Designing a minibinder against a Bacillaceae ECF sigma factor

The target was an RNA polymerase sigma-70 factor of the ECF subfamily, from Bacillaceae.

Target sequence: MDYDLNQQKINNWYHTYSNDIYKFILYMINDNEQAKDLMQDTFIKAYIKLDSFHEENEKGWLYKIARNVTIDFIRRKKPITYLTDSALSIKSPELTPEKKLSLNEQERELYVAISKLKRSHREVIILRKIKEFSIKETAYILGWSEGKVKTNLWRGVNSLKKQLEKEGFRHESI

Starting minibinder: MSPEVQKAFDELAVRFKANPPDDKEALQIILGYAKELFGPDAVEGLTDDDPEEEKEFDSAMSLFFLAAKHGGDVEATRAAQ

A model of the two together, with the target as the first chain:
Amino acid sequence: MDYDLNQQKINNWYHTYSNDIYKFILYMINDNEQAKDLMQDTFIKAYIKLDSFHEENEKGWLYKIARNVTIDFIRRKKPITYLTDSALSIKSPELTPEKKLSLNEQERELYVAISKLKRSHREVIILRKIKEFSIKETAYILGWSEGKVKTNLWRGVNSLKKQLEKEGFRHESI
Amino acid sequence: MSPEVQKAFDELAVRFKANPPDDKEALQIILGYAKELFGPDAVEGLTDDDPEEEKEFDSAMSLFFLAAKHGGDVEATRAAQ
């Protein structure tokens, strides 16, 4: 039985990008197991949509899908009327991914500080500073204008500096 | 577009054409105009829980950064919108 060419392409992308996609989602939410599930959902949706993909930037396209899947998950959560599993997913006290990401102490402190920012600031810092996407690529992934990216990067960097100062960390190199 | 935003755009276009800024300079100049137009709280993102106000702010900022990108060329900026 021959492999579907689409299936083979998604398998290759999974090997190449799945860890990066998982880390991106984990920065967005505070739940290791849910971030793994959303990462897998990202590649399922990429497979379904692959016939409509004709762009040159496969990484950016995957990140756009990952963001959309994650935002949809966040919007569906209801704080009080959720079943216990949903409420535990939102209120999980296990917020540190250190064992699964092999983070050093500085990376862990940065991850925690980023997790406390507003989502719009968090997303743009992750994409621009951590993943090093261009302004144009970041605008594509977020569905924003380039001006909105620049403004929220400035806001986000300032918020991150304030957050790191609260935690007693000096941030000269941000 | 409000008359205040249009005036700021016209002033920025003239300024950028006379002295084209680098990206860091453009950001600081644009944020200065945004503070005058929308107040310091809007620039810091403290009022972004109002979707209509944030939409107006985002539209103005998009226009101002396009003006910087095109060196103050009003026709090029309008074509890029």

All structures and outcomes described here were computed from models of the binding interface, and none was measured.

The first candidate made the change M61->Q in the binder's fourth helix. The starting design had no reliable placement on the target, so M61 had no contacts to speak of. The candidate was predicted to bind worse. It too lacked a dependable pose, leaving no structural explanation for the loss.

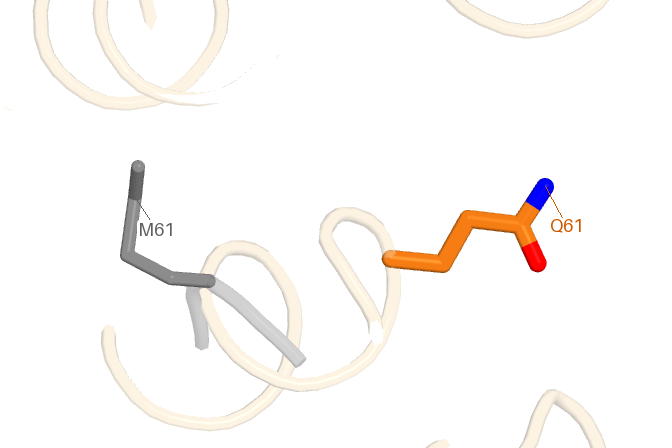
M61->Q with the old binder laid onto the new pose, the old side chain in gray and the new in orange; target residues, blue in close-ups, are too distant to be drawn here. The close-ups each come from a single predicted structure, whose polar contacts are dashed; some don't hold up in repeat predictions, and the text doesn't count them.

The second candidate combined Q28->M in the second helix, A42->G in the third and G45->L in the following loop, none of which had a defined partner. It was inferior to the start by the score. Its position on the target remained uncertain, and no single change could be blamed.

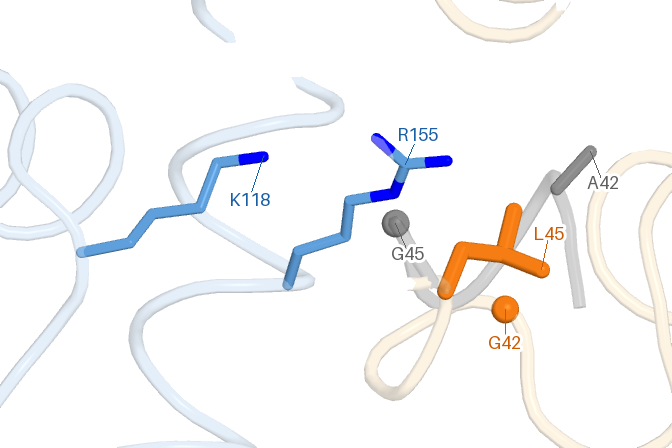
G45->L and A42->G, with target residues K118 and R155.

Next came L31->I in the second helix with F57->A and F65->N in the fourth, again with no trustworthy contacts for the old residues. Predicted binding was worse, and the binder still did not settle. Removing two aromatic rings may have cost useful hydrophobic surface, but the model could not establish that.

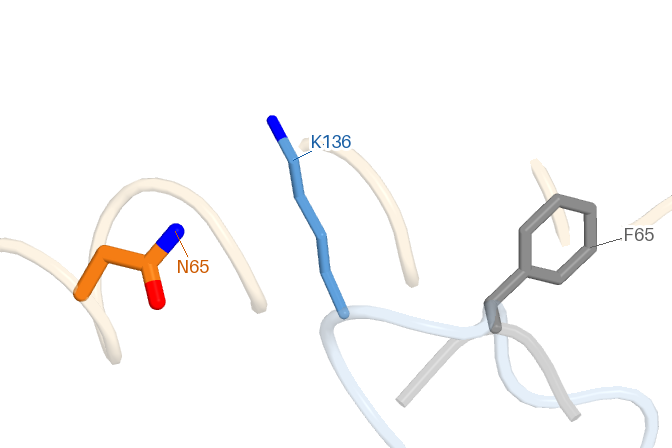
F65->N with the old binder laid onto the new pose, and target residue K136.

The fourth candidate introduced Q28->D and A42->Y into the starting design, where neither position had assignable contacts. It was predicted to bind far better and became the best design so far, carrying both changes forward. The binder now had a defined pose, in which the backbone of its Y42 hydrogen-bonded to target R155, while D28 made no persistent contact. A backbone bond does not require a tyrosine side chain, so the contacts did not reveal which change mattered.

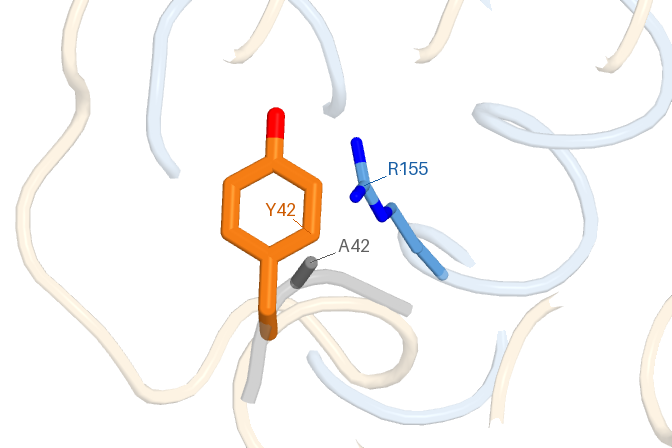
A42->Y, with target residue R155.

The fifth candidate changed F65->Y. In the newly defined pose, the binder's F65 ring lay against target G147 and K150. The candidate was far inferior by the score, and the model could no longer place it reliably. Glycine leaves a helix backbone exposed, and lysine offers a hydrocarbon stem, which together make a good seat for a flat ring. The added hydroxyl may have found neither room nor a partner there.

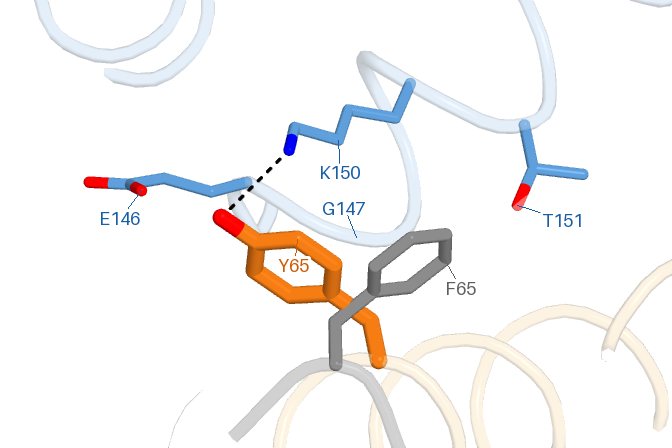
F65->Y, with target residues E146, G147, K150 and T151.

The sixth candidate, F65->I, replaced the same ring over target G147 and K150 with a branched aliphatic side chain. It was predicted to bind far worse, and the defined pose was again lost. Hydrophobicity alone apparently did not suffice, which suggested that the shape or reach of phenylalanine mattered.

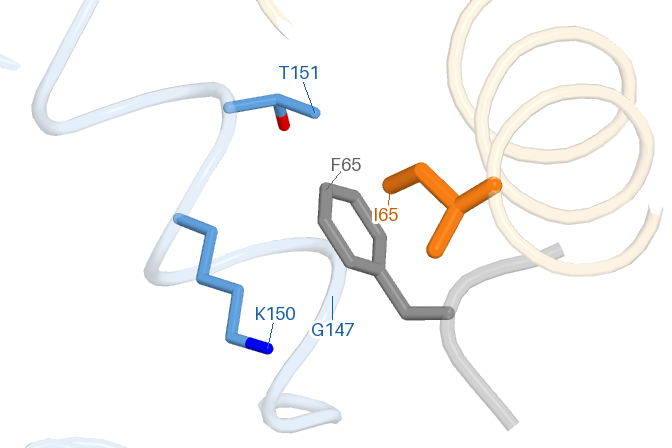
F65->I, with target residues G147, K150 and T151.

The seventh candidate changed P51->S in the binder loop leading to the fourth helix, where the proline made no lasting contact with the target. It was far superior by the score and became the best design so far. The serine made no lasting contact either, but the interface shifted elsewhere. Binder D49 now rested against target K118 and hydrogen-bonded to the backbone of target S120, and binder V43 replaced E44 against target W154. Proline restricts the backbone, so its removal probably let the loop fit the target more closely.

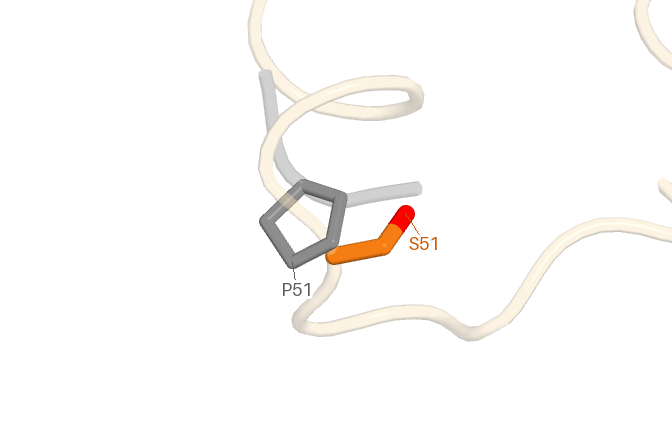
P51->S, with no target residue near enough to be drawn.

The eighth candidate combined L31->M, T47->D and E54->Q. Binder L31 had packed against target W154, the loop backbone at T47 had hydrogen-bonded to target K118, and E54 in the fourth helix had formed a salt bridge with target R155. The candidate was predicted to bind far worse. M31 still met the tryptophan, but D47 only grazed the lysine and Q54 the arginine. In the binder loop, L46 gained a backbone bond to target K118 as G45 lost one, and D49 lost its recently acquired contacts. Neutralizing the arginine's partner and disturbing the loop were both plausible causes, though they could not be separated.

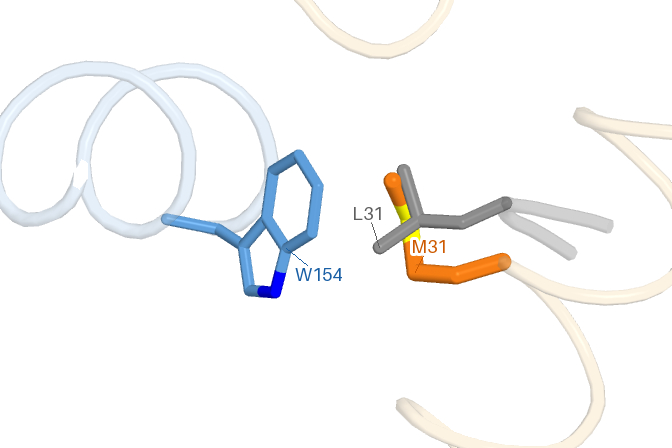
L31->M, with target residue W154.

The ninth candidate changed Q81->L at the binder's C-terminus, which had no regular contact with the target. Predicted binding was essentially unchanged, and the change was not kept. The leucine found no partner either, presumably because the tail lay outside the interface.

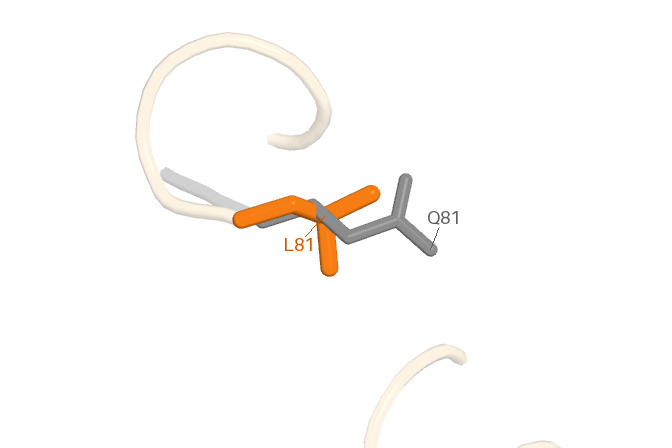
Q81->L, with no target residue within drawing distance.

The tenth candidate brought together G32->S, Y42->A and T47->D. Binder G32, in the second helix, had no stable partner on the target, while the backbones of Y42 and T47 bonded to target R155 and K118 respectively. The candidate was about level by the score and was not adopted. S32 stayed out of the interface, and A42 kept the backbone bond, suggesting that the tyrosine ring was dispensable. D47 again only brushed target K118, and binder D50 lost a salt bridge with target R119. That T47->D was tolerated here hinted that E54->Q or L31->M lay behind the eighth candidate's loss, although the accompanying changes could have masked a cost.

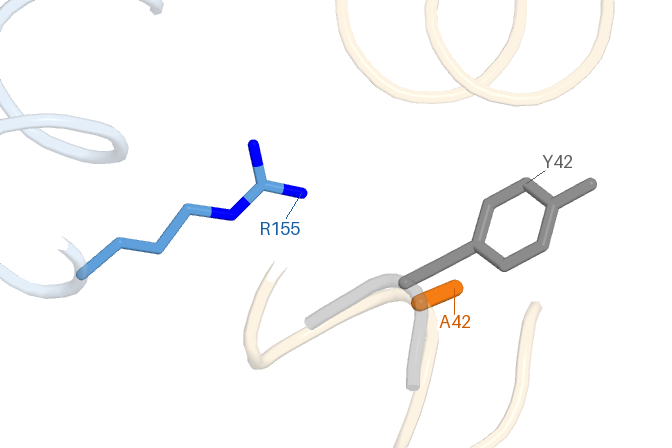
Y42->A, with target residue R155.

The eleventh candidate changed F57->L, at a binder ring that lay against target T151 and R155. It was predicted to bind worse. The leucine no longer packed against the threonine and scarcely reached the arginine. Binder E44 displaced V43 at target W154, and a new salt bridge from binder E54 to target K118 did not make up the difference. The larger ring probably filled this spot better and helped keep the neighboring packing in place.

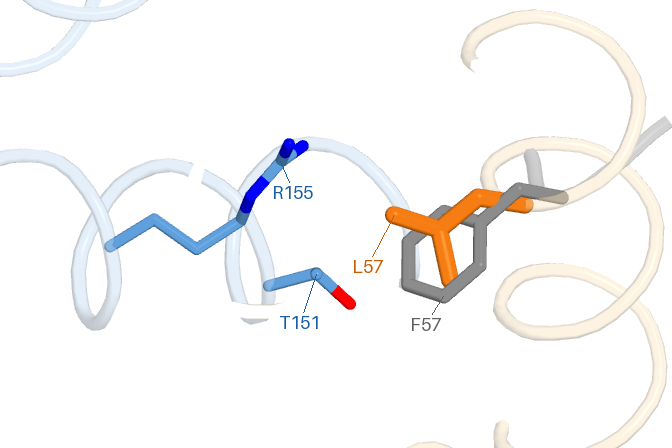
F57->L, with target residues T151 and R155.

The twelfth candidate paired Y42->F with E44->R in the third helix. The Y42 backbone had bonded to target R155, and E44 had formed a salt bridge with target K162. The candidate was predicted to bind about as well, and the best design so far stood. F42 preserved the backbone bond, while R44 put a positive charge beside the target lysine. Such a reversal would ordinarily be unfavorable, so this salt bridge may have contributed little, as is common for pairs exposed to water.

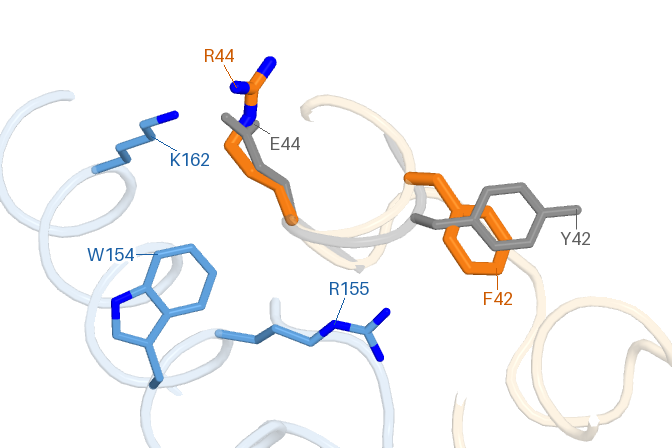
E44->R and Y42->F, with target residues W154, R155 and K162.

The thirteenth candidate made the changes L31->H and S62->A. Binder L31 had leaned on target W154, and S62 in the fourth helix had hydrogen-bonded to target S145. The candidate was inferior by the score. H31 touched both T151 and W154 on the target, but A62, lacking a hydroxyl, made only glancing contact with the target serine. The bridge from binder D50 to target R119 also went. The missing hydrogen bond, a more polar neighbor for the tryptophan, or both could have been responsible.

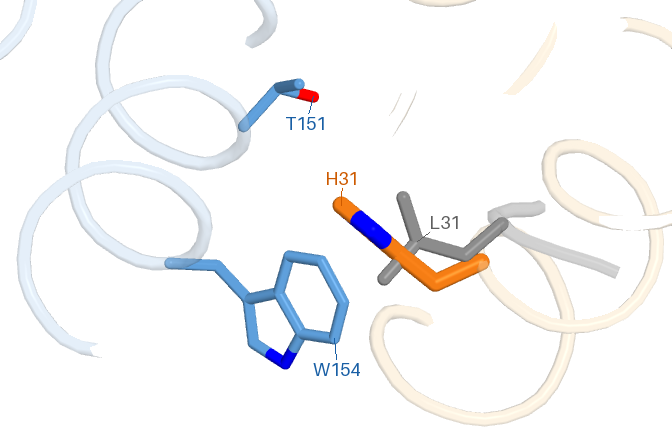
L31->H, with target residues T151 and W154.

The fourteenth candidate repeated F65->I, now in the design carrying S51, where the ring still sat on target G147 and K150. It was predicted to bind worse, though less severely than before. This time the pose survived and I65 touched the same residues. Binder D58 gained a salt bridge with target R155, while binder V43 lost its backbone bond to that arginine. The altered loop may have helped hold the binder in place, but isoleucine was inferior to phenylalanine in both settings.

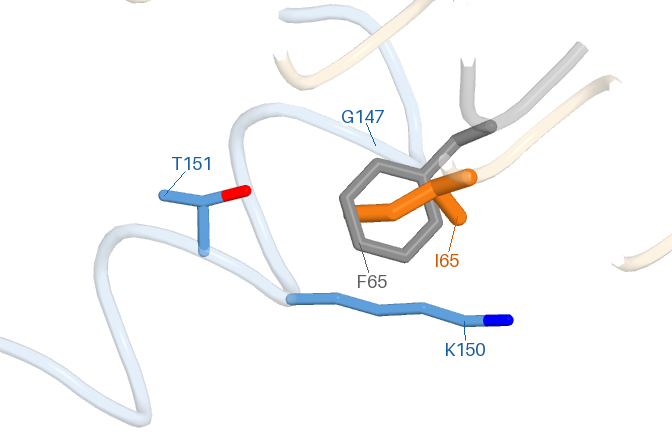
F65->I, shown with G147, K150 and T151 of the target.

The fifteenth candidate combined Y42->A, T47->Y and S59->A. Binder Y42 and T47 had bonded through their backbones to target R155 and K118, and S59 in the fourth helix had no consistent contact. The candidate was predicted to bind better and became the best design so far. A42 and Y47 kept those backbone bonds, A59 remained unengaged, and the bridge from binder D50 to target R119 was lost. These contacts did not explain the gain. Alanine's preference for helices might have helped, but no change was tested alone.

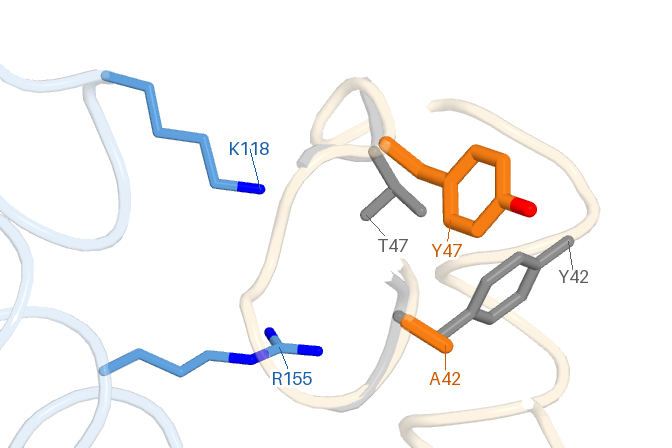
Y42->A and T47->Y, with target residues K118 and R155.

That candidate was the best overall, with a confidently modelled interface and far better predicted binding than the start. It retained Q28->D, T47->Y, P51->S and S59->A, while position 42 had returned to its original alanine.

Final minibinder: MSPEVQKAFDELAVRFKANPPDDKEALDIILGYAKELFGPDAVEGLYDDDSEEEKEFDAAMSLFFLAAKHGGDVEATRAAQ

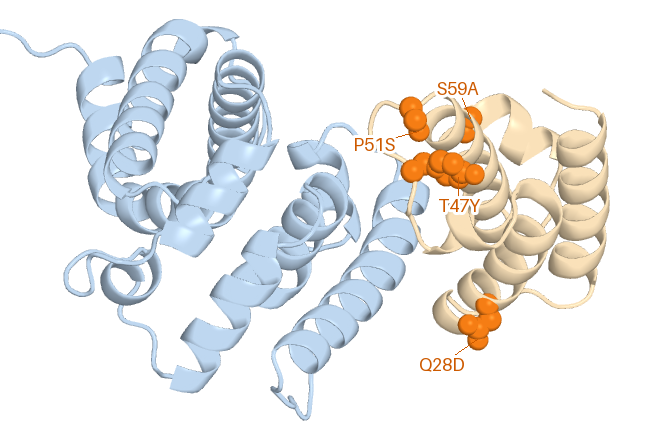
The whole final complex, with the target in pale blue, the binder in pale orange and the side chains that differ from the start as orange spheres.

Taken together, the predictions favored a binder that covered the target helix from G147 to R155 with well-fitting hydrophobic side chains. Binder L27, L31 and V43 gathered around target W154, and binder M61 lay on target T151. The clearest preferences were for phenylalanine at binder position 57, against target T151 and R155, and at position 65, against target G147 and K150.

Around this patch, the favored design met the target's mostly positive charges with acids. Binder D23, D49, E54 and D58 paired with target K150, K118, R155 and K148 respectively. Binder K69 also paired with target E146, and binder S62 hydrogen-bonded to target S145, although none of these polar side chains was tested singly. The binder backbone held target R155 through positions 42 and 43 and target K118 through 45 and 47, and position 42 kept its bond with alanine, phenylalanine or tyrosine. Serine at binder position 51 was strongly favored, apparently because it let D49 engage target K118 and S120.

The predictions argued against proline at binder position 51, leucine at 57, and tyrosine or isoleucine at 65. Less certainly, because the changes came in groups, they also argued against replacing L31, removing the charge of E54 or giving up the hydroxyl of S62.